Interviewer: The starting design is a nanobody against a phage protein from Gammaproteobacteria, or possibly one domain of it.

The target sequence is MAKSPAYRSKILCDSARGRCCTLLIPGICNGNPETTVLCHLPSITHGMSYKSDDYFAVFGCSSCHDVIDGRVPYDWRPGEKEETYLQALHATYRQWLEDDVMMVKGGRFA

The starting nanobody is QVQLVETGGGLVQPGGSLRLSCTASGFTVNDYAMNWVRQAPGKGLEWLSGIKPFGSFTYYVDSVKGRFTISRDNAKNTLYLQMNSLQPDDTAVYFCARSKRFSIGNIGFLDYWGQGTQVTVSS

Backbone model:
Amino acid sequence: MAKSPAYRSKILCDSARGRCCTLLIPGICNGNPETTVLCHLPSITHGMSYKSDDYFAVFGCSSCHDVIDGRVPYDWRPGEKEETYLQALHATYRQWLEDDVMMVKGGRFA
Amino acid sequence: QVQLVETGGGLVQPGGSLRLSCTASGFTVNDYAMNWVRQAPGKGLEWLSGIKPFGSFTYYVDSVKGRFTISRDNAKNTLYLQMNSLQPDDTAVYFCARSKRFSIGNIGFLDYWGQGTQVTVSS
């Protein structure tokens, strides 16, 4: 059975520096862009023992990062976590495209 | 041009109810996190409630939970705040505001504000 190595990119990781947090968890987010890092999201297939590919990640401040990584508990309502992650992914991908960090051949802003 | 216009404020007796409306133009309300904020006389801004884009999740400061309900009507491009069990401490100018991104609960990330509508709770 073939295994896939994790996708890693220093450019993606560094792209979070100084950016606004996209997770913006109410009551948690510190709003300080100096603390923003690339926060990997958990794989859909739970139980995998390595962190997600670098593109499956979002810009998150240190406080939101602690919640995502499970270091600080947060009482998510049903569906709320998934919605938060999807909205953060959308904002992060948009920023990557605007910054030319991520590009799809032939893509453009219309 | 982005514009937010609040209506529905007024004078109400303690225990009464009001529904505030915020009609948006220049953008689609459902695409943004939207917020209600108030400013009581002589006080700073207090974030009250927010609603996420595209979703149904709503958030409230503890002092209004159970009394206030945020909602939106996408067909009318309008945000609402239903306020029940109003007390004199609820007297304030009420603003609706749009988040720069998906921010909820952080006044510093609100980029467009309405002019505000006065709510006065008194006998």
């Amino acid at each position: 059975m073939a295994k896939s190595p994790a996708y890693r990119s220093k450019i993606l990781c560094d792209s979070a520096r100084g950016r606004c947090c996209t997770l913006l968890i109410p009551g948690i987010c510190n709003g300080n862009p100096e603390t923003t890092v690339l926060c990997h999201l958990p794989s859909i297939t739970h139980g995998m023992s390595y962190k997600s590919d670098d593109y499956f990640a979002v810009f998150g401040c240190s406080s939101c990062h602690d919640v995502i990584d499970g270091r600080v508990p947060y009482d998510w309502r049903p569906g709320e976590k998934e919605e938060t992650y999807l909205q953060a992914l959308h904002a992060t991908y948009r920023q990557w495209l605007e910054d030319d960090v991520m590009m799809v051949k032939g893509g453009r802003f219309a | 041009q982005v514009q937010l216009v609040e209506t529905g404020g007024g004078l109400v007796q303690p225990g009464g109810s009001l529904r505030l409306s915020c009609t948006a133009s220049g953008f689609t309300v459902n695409d943004y996190a939207m917020n209600w904020v108030r400013q009581a006389p002589g006080k700073g801004l207090e974030w009250l409630s927010g609603i996420k884009p595209f979703g149904s999740f709503t958030y409230y400061v503890d002092s209004v939970k159970g009394r206030f309900t945020i909602s939106r009507d996408n067909a009318k491009n309008t945000l609402y705040l239903q306020m029940n069990s109003l007390q004199p401490d609820d007297t304030a100018v009420y603003f609706c505001a749009r988040s720069k991104r998906f921010s909820i609960g952080n006044i510093g990330f609100l980029d467009y504000w309405g002019q505000g509508t006065q709510v006065t709770v008194s006998s």

How does it sit?

Designer: It has no reliably predicted placement. Every structure and binding effect here comes from computation rather than experiment. Numbering runs sequentially along each chain, without an antibody scheme.

Interviewer: Briefly, what do the nanobody substitutions K52R/S99G, in CDR2 and CDR3 respectively, do to binding?

Designer: They are predicted to improve it, making this mutant the incumbent. R52 forms a salt bridge with target E83, and both touches and hydrogen-bonds to target T84. G99 makes no consistent contact. Arginine's broad charged tip may suit those helical residues, though either substitution could contribute.

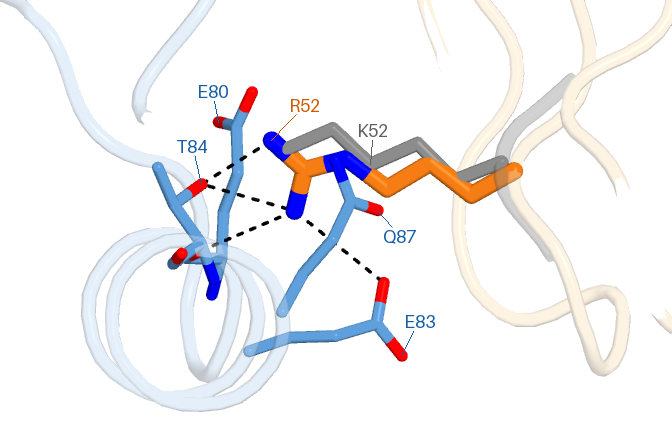
K52R is shown by target E83 and T84, with the old side chain gray, the new one orange and target residues blue. Here and below, any dashes link polar atoms that lie close in one sampled model; the text follows the consensus of the predictions, so the two can differ.

Interviewer: Binder F57 lies against target R77, G79, E80 and E83. In CDR3, R101 hydrogen-bonds to target Q95 and F109 touches target G31. Is F57Q/R101S/F109L stronger than the incumbent?

Designer: No, it is predicted to be far weaker, with no dependable placement. Losing two aromatic rings may remove important packing.

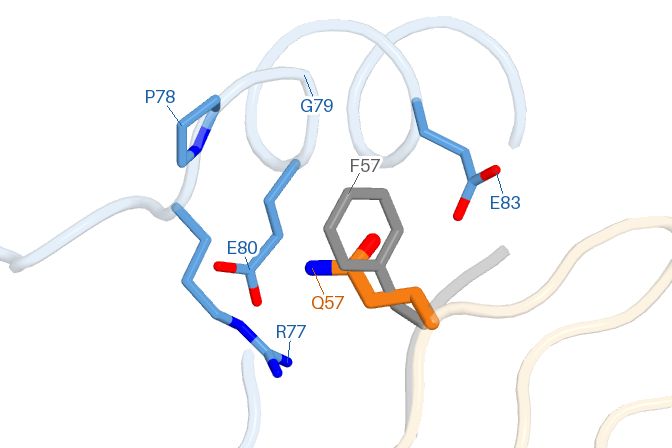
F57Q is overlaid on the incumbent's pose by target R77, G79, E80 and E83.

Interviewer: Binder S56 hydrogen-bonds to target E83. What would you expect from S56N/F57L/F109Y, which also alters both those rings?

Designer: Probably much weaker binding. The pose becomes uncertain. Leucine may poorly replace F57's flat face, but the three effects cannot be separated.

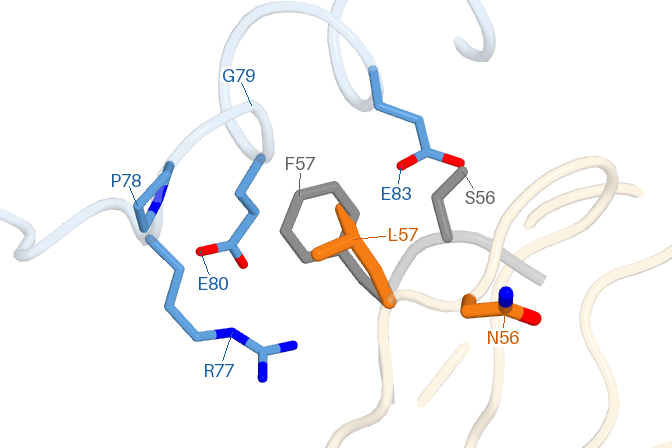
S56N/F57L appears beside target R77, E80 and E83.

Interviewer: In CDR2, P53 grazes target Q87, while Y59 rests on target P26 and E80 and hydrogen-bonds to the latter. P53V/Y59D and binding?

Designer: Severely impaired, by prediction, and no clear pose emerges. Aspartate gives up the ring and might repel target E80.

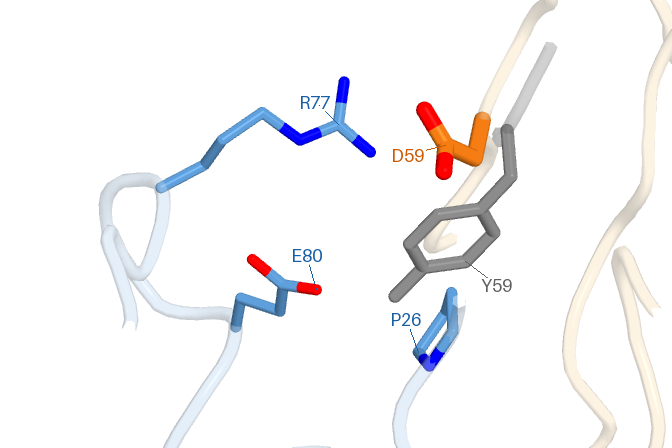
Y59D is shown with target P26, R77 and E80.

Interviewer: P53I/S103R changes that proline and a CDR3 serine that brushes target L24. Is this mutant stronger?

Designer: No, it is modelled as weaker, with its placement unresolved. Such light contacts explain little, though added bulk or altered loop shape could matter.

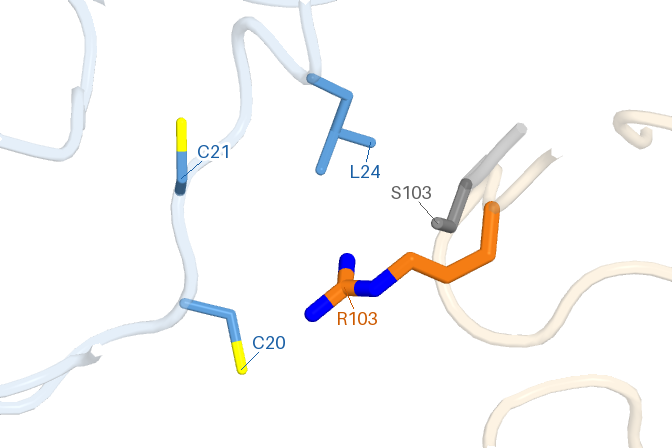
S103R appears near target C20, C21 and L24.

Interviewer: R52T/F57I replaces the arginine paired with target E83 and the ring against target R77. What would you expect?

Designer: Probably a large loss of binding. There is no trustworthy pose. Threonine cannot form the salt bridge, and branched isoleucine may fit poorly where a ring lay.

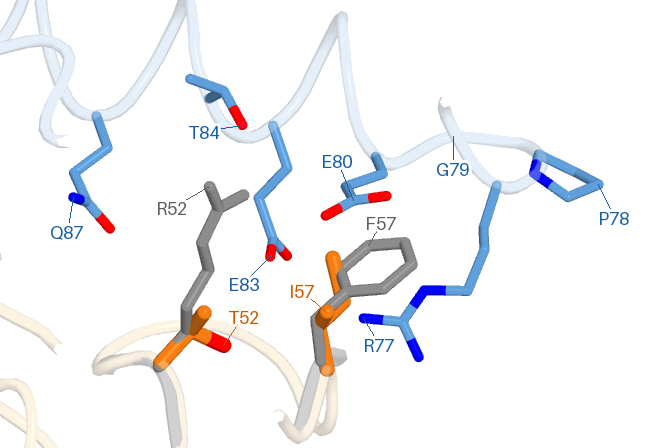
R52T/F57I is overlaid on the incumbent's pose near target R77, E83 and T84.

Interviewer: Binder Y59 meets target P26 and E80, and F102 in CDR3 leans on target Q87. What does Y59R/F102L do?

Designer: It impairs predicted binding and leaves the placement unclear. A positive charge near target E80 apparently cannot make up for losing two rings.

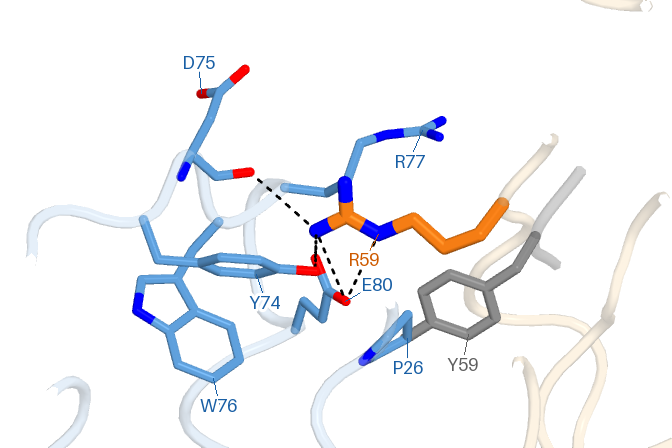
Y59R is shown among target P26, Y74, R77 and E80.

Interviewer: R52A/R101K changes two binder arginines, one bonded to target E83 and T84 and the other to target Q95. Is this mutant stronger than the incumbent?

Designer: No, it is expected to be far weaker, and its pose is in doubt. Alanine can make neither of R52's bonds, which may matter most, while lysine keeps the positive charge at 101. Neither effect is isolated.

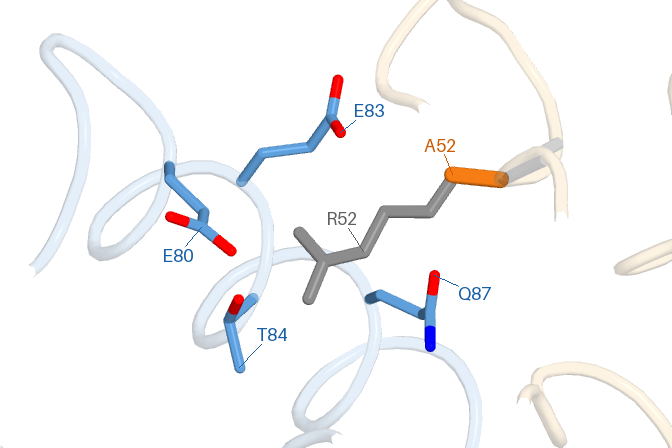
R52A is overlaid on the incumbent's pose beside target E83 and T84.

Interviewer: Is F102W alone, at the binder's contact with target Q87, stronger than the incumbent?

Designer: Yes, it is predicted to be stronger, and it carries forward. W102 still lies against target Q87. This gain belongs to one substitution, perhaps because the larger ring covers more of the helix.

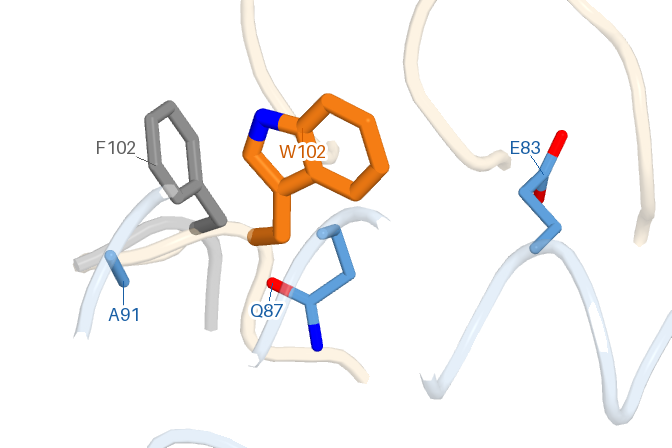
F102W appears beside target E83, Q87 and A91.

Interviewer: In CDR3, S103 skims target L24, I107 has no lasting contact, and F109 now meets target L24 and G31. What would you expect S103A/I107L/F109Y to do?

Designer: Probably strengthen binding, so all three join the incumbent. A103 still skims target L24, L107 makes no regular contact, and Y109 adds target C20 to the ring's partners. That wider packing may help, but is not isolated. F109Y also appears in an earlier, much poorer mutant, which casts suspicion on its companions there, S56N/F57L.

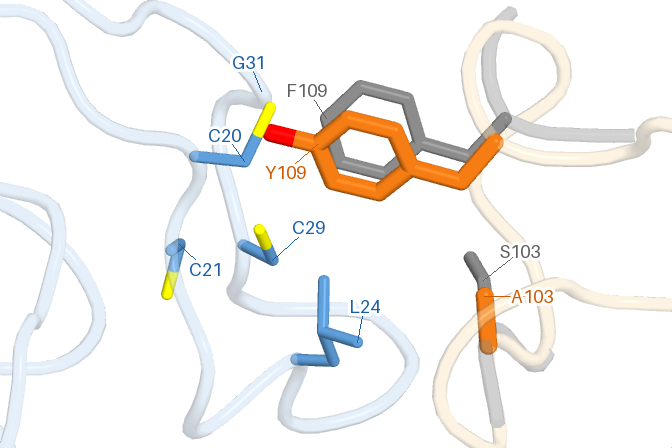
S103A/F109Y is shown with target C20, L24 and G31.

Interviewer: Also in CDR3, K100 lightly touches target L24, and N106 grazes target C29, N30 and G31. K100G/N106T and binding?

Designer: Improved, by prediction, giving a new incumbent. G100 has no persistent contact, and T106 just brushes target C29 and G31. The contacts do not explain the gain; a more favorable loop shape is one possibility.

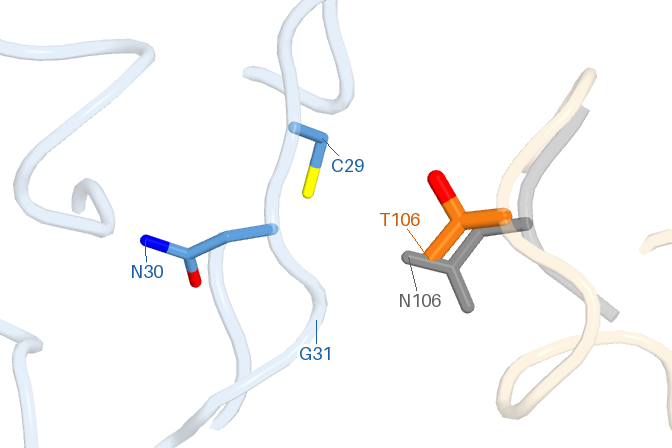
N106T appears beside target C29, N30 and G31.

Interviewer: Binder R52 still bonds with target E83 and T84, and F57 covers target R77, G79, E80 and E83. Is R52Y/F57L stronger?

Designer: No, computed binding is far weaker, without a settled pose. A ring at binder position 52 seemingly cannot offset losing both the charge there and the ring at 57.

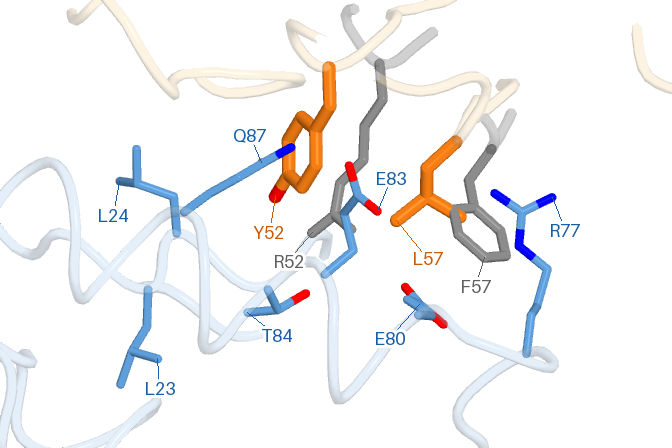
R52Y/F57L is shown near target R77, E80, E83 and T84.

Interviewer: What would you expect from Y59H/Y109N, changing one tyrosine on target P26 and E80 and another on target C20, L24 and G31?

Designer: Probably much weaker binding. The nanobody cannot be placed reliably. Both replacements can hydrogen-bond, but may be too small to reproduce the tyrosines' packing.

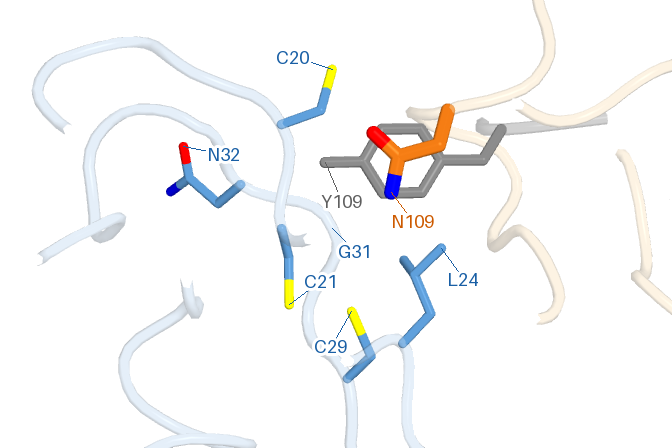
Y109N appears with target C20, L24 and G31.

Interviewer: Binder W102 now rests on target E83 and Q87. What about W102F/Y109G, changing it along with the tyrosine by target C20?

Designer: Predicted binding drops sharply. The pose shifts, F102 meets target Q87 and H90, and G109 holds no stable contact. Binder R52 gains packing on target T84 and binder R101 a hydrogen bond to target Q95, while binder I104 leaves target P26. Undoing the tryptophan gain probably costs something, and deleting the tyrosine side chain likely adds to it.

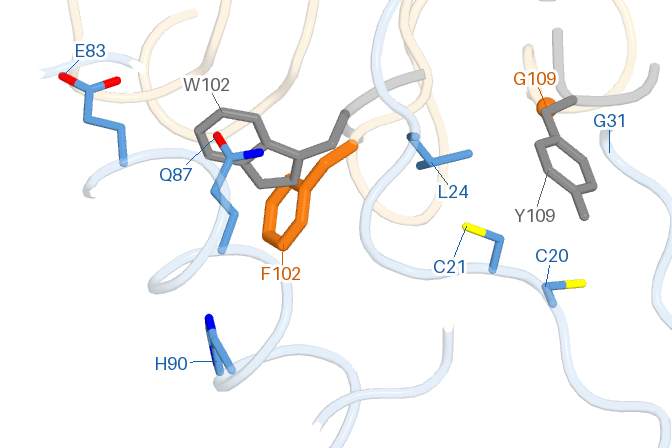
W102F/Y109G is shown with target C20, L24, Q87 and H90.

Interviewer: F57M/A103M puts methionines where the binder lies against target R77, G79, E80 and E83 and brushes target L24. Is it stronger?

Designer: No, far weaker in the prediction, and its placement is uncertain. A flexible chain may not replace F57's rigid face, or M103 may crowd its surroundings.

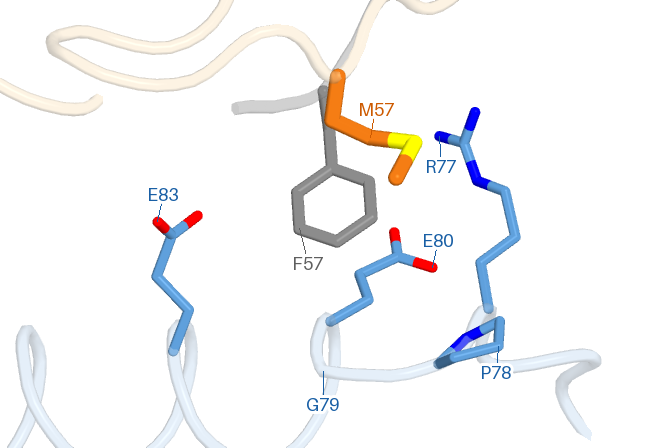
F57M is overlaid on the incumbent's pose by target R77, G79, E80 and E83.

Interviewer: What would you expect from W102L/Y109K, replacing the rings on target E83 and Q87 and on target C20, L24 and G31?

Designer: Probably a steep fall in binding. L102 touches target L24 and Q87, while K109 keeps only target C20. Both sites may prefer broad aromatic surfaces.

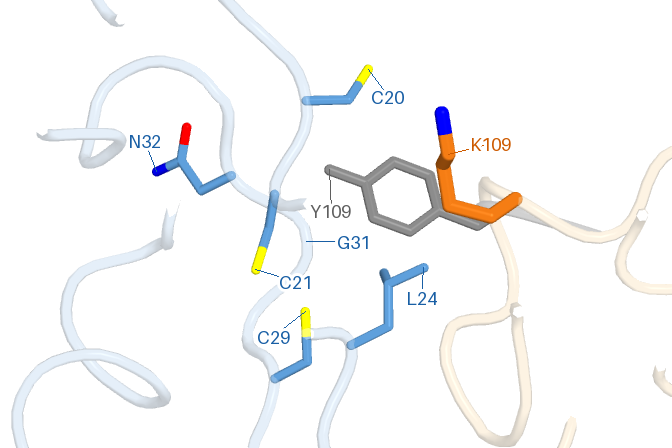
Y109K appears near target C20, L24 and G31.

Interviewer: Binder Y59 hydrogen-bonds to target E80 and touches target P26, while A103 grazes target L24. Y59L/A103V and binding?

Designer: Greatly impaired, as modelled, with no convincing pose. Leucine lacks tyrosine's ring and hydroxyl, which may account for it, though valine's extra bulk could contribute.

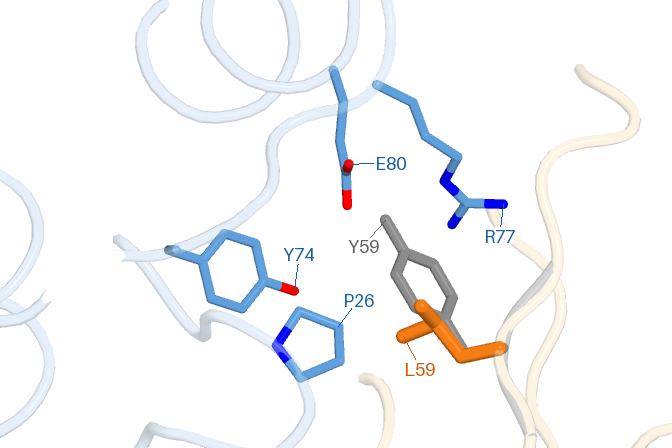
Y59L is overlaid on the incumbent's pose near target P26 and E80.

Interviewer: Which design comes out best overall?

Designer: The one carrying K52R/S99G/K100G/F102W/S103A/N106T/I107L/F109Y. It is predicted to bind far better than the start, with a confidently modelled interface.

Its sequence is QVQLVETGGGLVQPGGSLRLSCTASGFTVNDYAMNWVRQAPGKGLEWLSGIRPFGSFTYYVDSVKGRFTISRDNAKNTLYLQMNSLQPDDTAVYFCARGGRWAIGTLGYLDYWGQGTQVTVSS

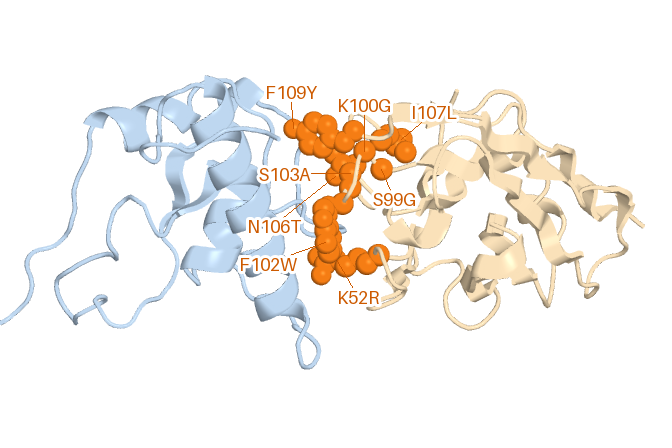
The whole final complex is shown with the target pale blue, the binder pale orange and side chains that differ from the start as orange spheres.

Interviewer: What does this target want from a binder?

Designer: In CDR2, the predictions favor arginine at 52 to pair with target E83 and hydrogen-bond to T84, and a small polar serine at 56, also bonding to target E83. They favor phenylalanine at 57 against target R77, G79, E80 and E83, and tyrosine at 59 to cover target P26 and hydrogen-bond to E80. The backbone of binder T58 adds a hydrogen bond to target R77.

In CDR3, they favor tryptophan at 102 on target E83 and Q87, and tyrosine at 109 on target C20, L24 and G31, with the unchanged, hydrophobic I104 on target P26.

They argue against removing binder R52's charge, trading those rings for smaller or charged side chains, or putting bulk at binder position 103. Those cautions come from combined substitutions, so each position's share remains uncertain.